The target is a bacterial KTSC domain-containing protein.

Target sequence: MQRRHTDVYVSRSERYAIGIEEVGGSFYVSFPVSNSLCDYEEFYTITAAQFAAFRANPAAALPFVNACRRHEHDDLLVYPPGSQRGIPS

Starting nanobody, numbered sequentially along the chain: EVQLVESGGGVVQPGGSLRLSCAASGFTLSDNFMYWYRQAAGIERELIAYIDFFDYKLYVDSVKGRFTISRDNSENTMYLQMNSLRAEDTGLYYCARFDLANADKPYLGKDDLHWGQGTLVTVSS

A model of the two together, with the target as the first chain:
């Protein structure tokens, strides 16, 4: 069953999104990644406090998003990376 | 004691309308993350609509343009106005609350929500 994610905010310039995971109602940050086969998104679970703060001031999310891009929050990944993990695009 | 009581469900023909209510007690509804979910027979509950304490509203694609979430802070009650109802809208509708005591820890899913008992909506021709 495909999980559904609904973006609440999208930063086109910084290429990330913040939203709500539809099945459980939890909050996420996501950004696109690419490998040799396809483009997809990595999703990271965030706390309700982070969601509220990032929604109020999206620029505050960027340090966290960039830490995720550096693989510093892999424990928060909704989908563990496979052998062909994409590179942030 | 935290309680959520849904009401307003019933039987309606396709194209009809219903307004669901979620009366909250034991907390201030407008200070919380609030959700509407529905559950059709044999499947998991699914998110329908969400409203937060900034009054931001979110709807899943299947209900956009047909459903409207709102609240009345003086009555501590949340609403779901459902228009243009379809057979696939049939199900048990729940309101749910995310407890702000957990706001600084990872929110892991529906088991961390406070749920109402549900109100049944049946759309039949």
């Amino acid at each position: 069953m495909q999980r559904r994610h609904t973006d609440v905010y999208v930063s086109r310039s910084e290429r990330y999104a913040i939203g709500i995971e539809e099945v459980g109602g939890s909050f996420y940050v996501s950004f696109p990644v690419s490998n040799s086969l396809c483009d997809y998104e990595e999703f990271y679970t965030i706390t309700a406090a982070q969601f509220a703060a990032f929604r109020a001031n999206p620029a505050a999310a960027l340090p966290f998003v960039n830490a995720c891009r550096r693989h510093e929050h892999d424990d928060l990944l909704v989908y563990p990376p496979g052998s062909q993990r994409g590179i942030p695009s | 004691e935290v309680q959520l009581v849904e009401s307003g469900g019933g039987v309606v023909q396709p194209g009809g309308s219903l307004r669901l209510s979620c009366a909250a007690s034991g907390f201030t509804l407008s200070d919380n993350f609030m959700y509407w979910y529905r559950q059709a027979a044999g499947i998991e509950r699914e998110l329908i609509a969400y409203i937060d304490f900034f009054d931001y509203k979110l709807y899943v694609d299947s209900v956009k343009g047909r459903f409207t979430i709102s609240r009345d802070n003086s009555e501590n009650t949340m609403y779901l106005q459902m228009n243009s109802l379809r057979a696939e809208d049939t199900g048990l509708y729940y309101c749910a609350r995310f407890d702000l005591a957990n706001a600084d820890k990872p929110y892991l899913g529906k088991d961390d929500l406070h749920w109402g008992q549900g109100t049944l909506v049946t759309v039949s021709s």

Every structure and binding change described here comes from a computational model of the interface, and none has been measured.

The first mutant is F54Y, in the nanobody's CDR2 loop. The predicted outcome is a loss of affinity. The original phenylalanine rests against A52 and R55 on a target helix, and with tyrosine in its place the model finds no reliable way to dock the two proteins. The only chemical difference is a hydroxyl at the tip of the ring, so this spot may have little use for an even longer aromatic side chain. The starting sequence remains the working design.

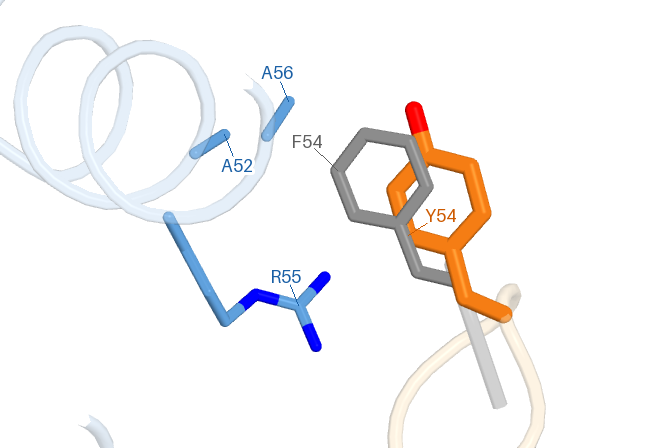
F54Y beside target residues A52, R55 and A56, with the old side chain in gray, the new one in orange and the target's residues in blue. These views use one predicted model apiece and draw its polar contacts as dashes; the description keeps to bonds found in a majority of the models.

Predicted affinity for the Y56Q mutant goes down. Y56, also in CDR2, lies against the target's V8 and R55, and the glutamine version has no dependable bound structure. A flat ring can cover both a valine and the long stem of an arginine, which a narrow, flexible amide probably does less well. Y56 stays.

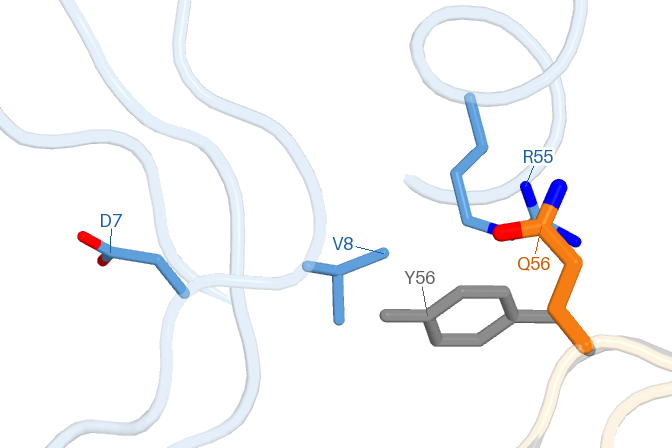
Y56Q laid onto the earlier design's pose, near target residues D7, V8 and R55.

Against the working design, F33Y likely loses on binding. This CDR1 phenylalanine sits in a nonpolar patch made of the target's F27, A48 and F51. The mutant's placement is too uncertain to read contacts from, but burying a hydroxyl among such residues would mean stripping away its water without an obvious hydrogen-bond partner in return. The nanobody keeps F33.

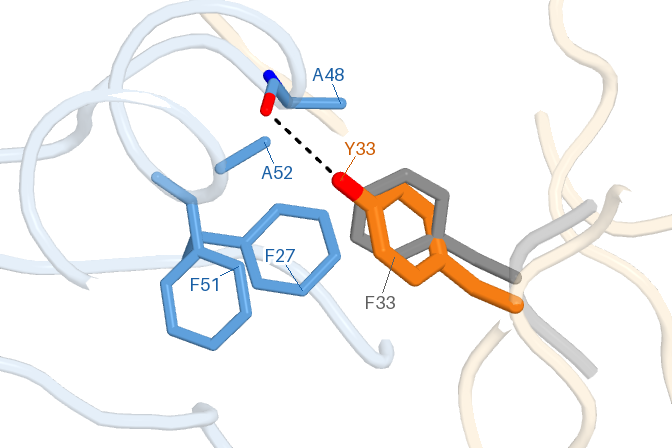
F33Y with target residues F27, A48, F51 and A52.

Grafting F53N onto the working design is predicted to loosen its grip on the target. F53 in CDR2 only grazes the target's A52, yet the asparagine mutant cannot be docked convincingly. So light a contact does not explain the loss, although the ring might help hold its own loop in shape. The mutation is dropped.

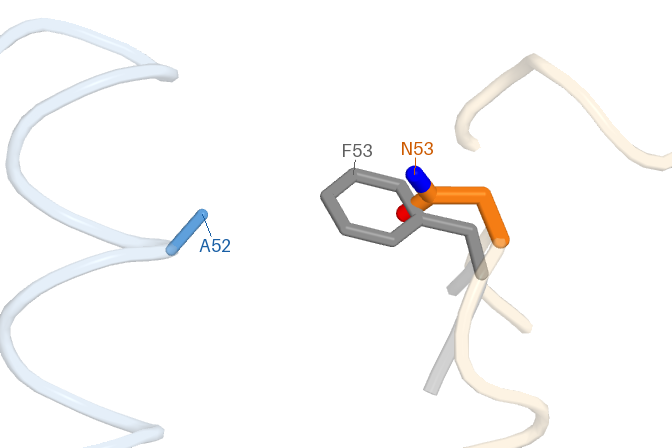
F53N next to the target's A52.

One would expect the G109H mutant to bind more weakly than the working design. G109, in CDR3, makes only glancing contact with the target's G24, and histidine leaves the binding arrangement unresolved. Glycine fits tight spaces and allows backbone angles that other residues resist, and either property could matter here. G109 is retained.

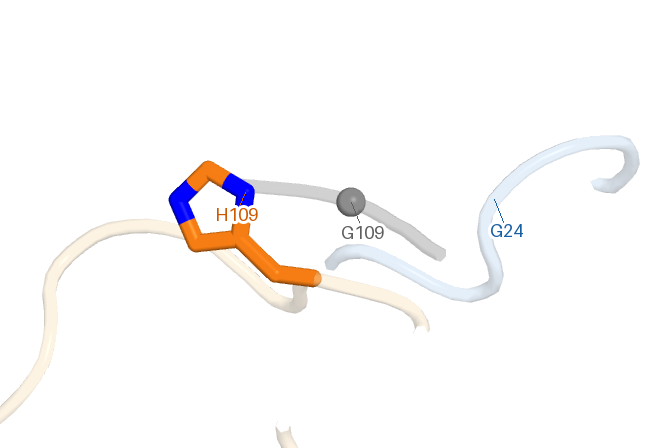
G109H next to the target's G24.

For Y107I, also in CDR3, the predicted outcome is a gain of affinity. The tyrosine lies along the target's G25, S26 and F27 and hydrogen-bonds to the backbone of G24. Isoleucine covers the same stretch of strand, giving up the G24 bond while its own backbone forms one to S26.

The effects spread beyond the loop. In the nanobody framework, Y37 and E44 now press against the target's V23, and Y37 also hydrogen-bonds to that residue's backbone. In CDR1, F33 loses touch with the target's F27 and F51, and Y35 stops leaning on G25. A compact, branched side chain may let the nanobody settle into a better overall position. Y107I joins the working design.

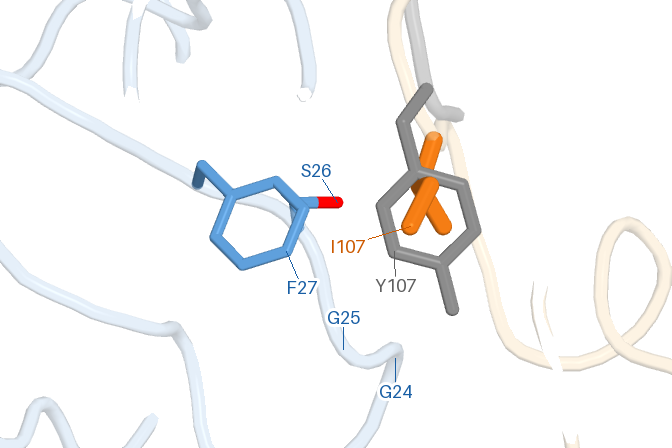
Y107I along target residues G24, G25, S26 and F27.

Predicted affinity for the Y50K mutant falls sharply. In the working design, Y50 of CDR2 meets two aromatic target residues, F27 and F51. With lysine there, the model offers no trustworthy complex. The likely cost is twofold: ring-to-ring packing disappears, and a positive charge arrives on a greasy surface. Y50 stays in place.

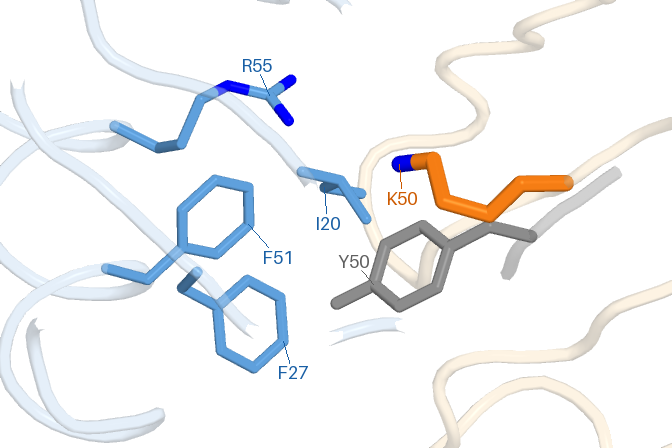
Y50K among target residues I20, F27, F51 and R55.

Against the working design, K105R likely ties on binding. Lysine and arginine at this CDR3 position both just brush the target's T47 and A48. Elsewhere, the nanobody's L47 and L58 lose their contacts with the target's I20, at no evident net cost. Trading one long, positive side chain for another seems to matter little at the edge of the interface, and the working design keeps K105.

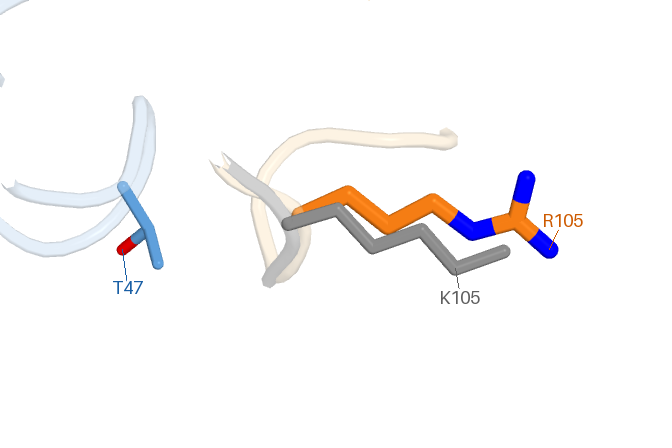
K105R near the target's T47.

Adding D104Y to the working design greatly weakens its predicted hold on the target. The CDR3 aspartate has only marginal contact with the target's T47 and A49, while the tyrosine mutant has no well-defined binding mode. Those contacts do not account for so large a drop. The aspartate may support the loop's conformation, or the ring may simply be too bulky. D104 is kept.

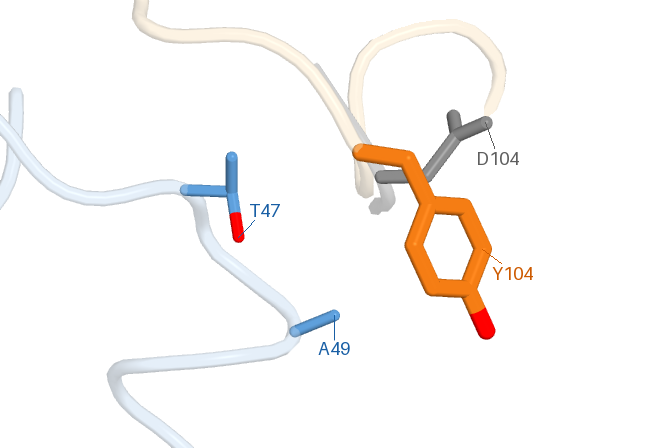
D104Y near target residues T47 and A49.

One would expect the F98W mutant to bind the target more tightly than the working design does. F98 in CDR3 sits against the target's A48, whereas the larger tryptophan hardly touches it. Meanwhile, the nanobody's Y35 regains its packing against the target's G25. Since the direct contact gets lighter, the benefit is probably indirect, perhaps through the way tryptophan supports neighboring nanobody side chains. The working design is now Y107I/F98W.

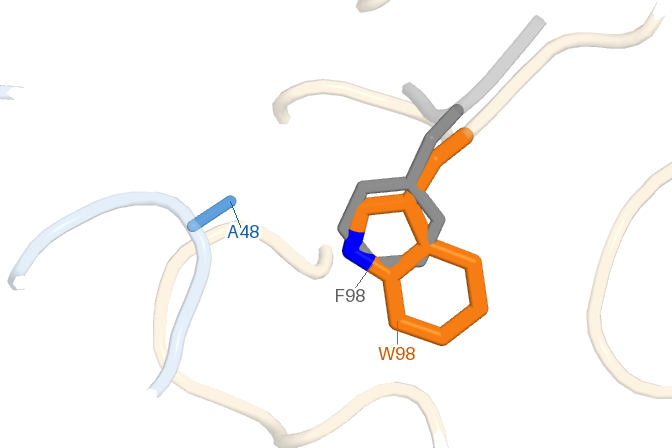
F98W beside the target's A48.

For K110R, the prediction is essentially no change in affinity. The CDR3 lysine skims the target's V23 and G24, and arginine makes fuller contact with G24. At the same time, the nanobody's Y35 loses a contact with the target's I20. These small shifts may cancel, or neither may count for much. K110 remains.

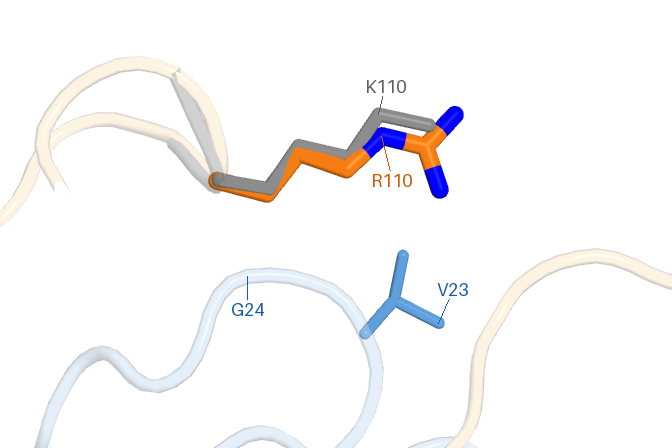
K110R beside target residues V23 and G24.

Predicted affinity for the F54D mutant goes up. In the current working design, F54 makes only slight contact with the target's R55. Aspartate turns that into a salt bridge, offering a negative carboxylate to the positive arginine. The neighboring nanobody residue F53 also settles against the target's A52, while Y35 loses its contact with the target's I20.

Tyrosine fared poorly at this position in the starting design, so polarity alone does not seem to be enough. A smaller side chain, with its polar group placed to meet the arginine, appears to suit the site better than either ring. The working design becomes Y107I/F98W/F54D.

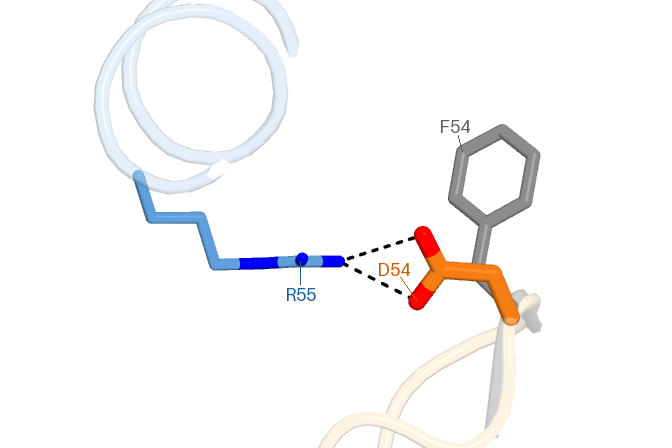
F54D beside the target's R55.

Against the working design, Y35D likely loses on binding by a wide margin. Y35 in CDR1 both rests on the target's G25 and hydrogen-bonds to its backbone, and the aspartate mutant cannot be placed with any confidence. Glycine leaves the target's main chain exposed, which suits a flat ring carrying a hydroxyl. Aspartate is probably too short to do the same job, and in its charged form it cannot donate a hydrogen bond. Y35 stays.

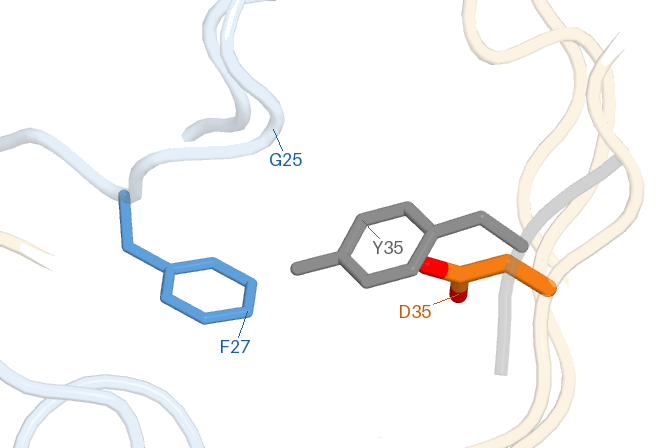
Y35D with target residues G25 and F27.

Grafting A103S onto the working design leaves its predicted grip about the same. A103 in CDR3 uses its main chain to hydrogen-bond with the target's T47 and with the backbones of A48 and A49, at the start of a helix. It also nestles against A49. Serine preserves all of this and adds some packing against A48. The tie makes sense if the backbone does most of the work, since either small residue can supply it. A103 is retained.

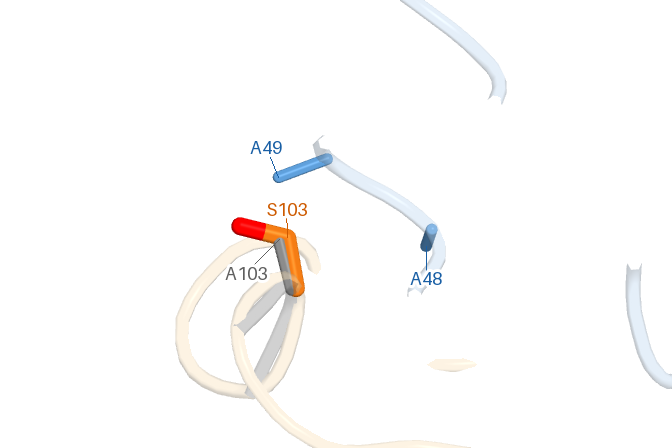
A103S next to target residues A48 and A49.

One would expect the D54Q mutant to bind about as tightly as the working design. The salt bridge to the target's R55 becomes a hydrogen bond, and the nanobody's F53 loses its packing against the target's A52. This refines the reading of F54D: a full negative charge appears optional, provided the side chain gives the arginine a well-placed polar partner. With no clear gain from glutamine, D54 stays.

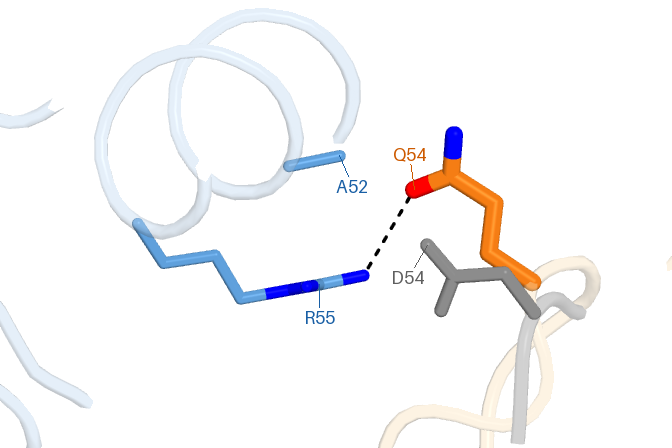
D54Q with target residues A52 and R55.

For I107Q, the predicted outcome is a large loss of affinity. Isoleucine lies across the target's G25, S26 and F27, and glutamine replaces that packing with hydrogen bonds to the backbones of G24 and G25. The nanobody's Y37 also loses its hydrogen bond to the backbone of the target's E22. Both tyrosine and glutamine at position 107 bond to the target's G24, and both do worse than isoleucine, which suggests that a snug nonpolar fit is worth more here than side-chain hydrogen bonds. I107 is kept.

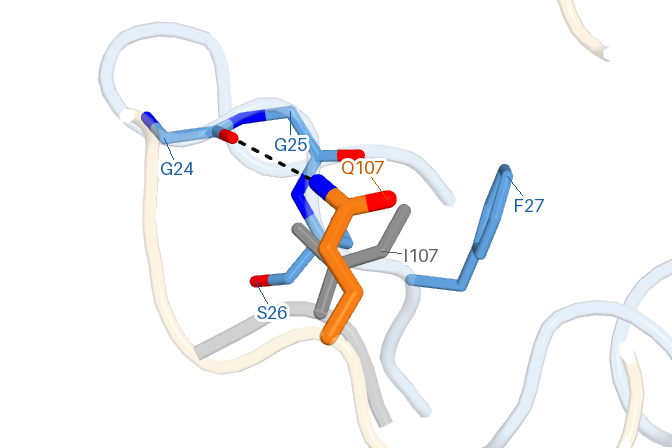
I107Q along target residues G24, G25, S26 and F27.

The best design overall is Y107I/F98W/F54D. It is predicted to bind far better than the starting nanobody, though confidence in its modeled interface is only moderate.

Final sequence: EVQLVESGGGVVQPGGSLRLSCAASGFTLSDNFMYWYRQAAGIERELIAYIDFDDYKLYVDSVKGRFTISRDNSENTMYLQMNSLRAEDTGLYYCARWDLANADKPILGKDDLHWGQGTLVTVSS

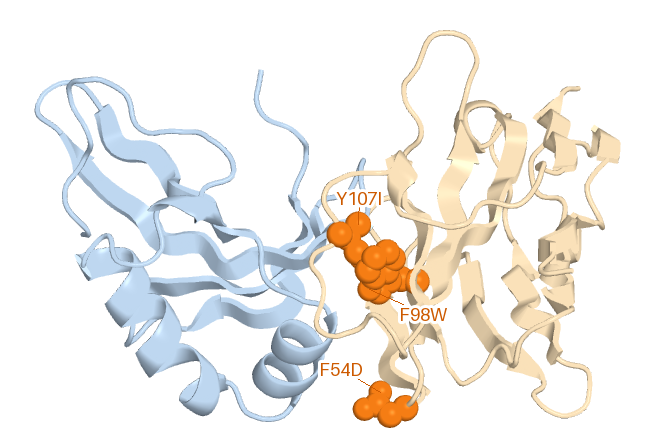
The whole final complex, with the target in pale blue, the nanobody in pale orange and the side chains changed by Y107I/F98W/F54D as orange spheres.

The predictions favor a binder that closely follows the target's loop and strand from E22 to F27. Nanobody residues Y35 and Y37 hydrogen-bond to the backbone there, L47 pairs its main chain with that of the target's E22, and position 107 does best with compact, nonpolar isoleucine. Next door, the target's I20, F27 and F51 form a hydrophobic patch that suits the ring of the nanobody's Y50.

Along the target's helix, the predictions favor a small residue at nanobody position 103, alanine or serine, whose backbone can meet T47, A48 and A49. The target's R55 is best served by the nanobody's D52, the ring of Y56 and either aspartate or glutamine at position 54. Phenylalanine is preferred over the alternatives tried at nanobody positions 33 and 53, and tryptophan helps at 98 despite little direct contact.

The changes most worth avoiding, according to the model, put charged or polar side chains in place of the nanobody's Y35, Y50 or I107, or a bulky ring in place of D104. Light contact does not make a position free to change: the nanobody's K105 and K110 tolerate arginine, but the less conservative swaps at F53, D104 and G109 all cost predicted affinity.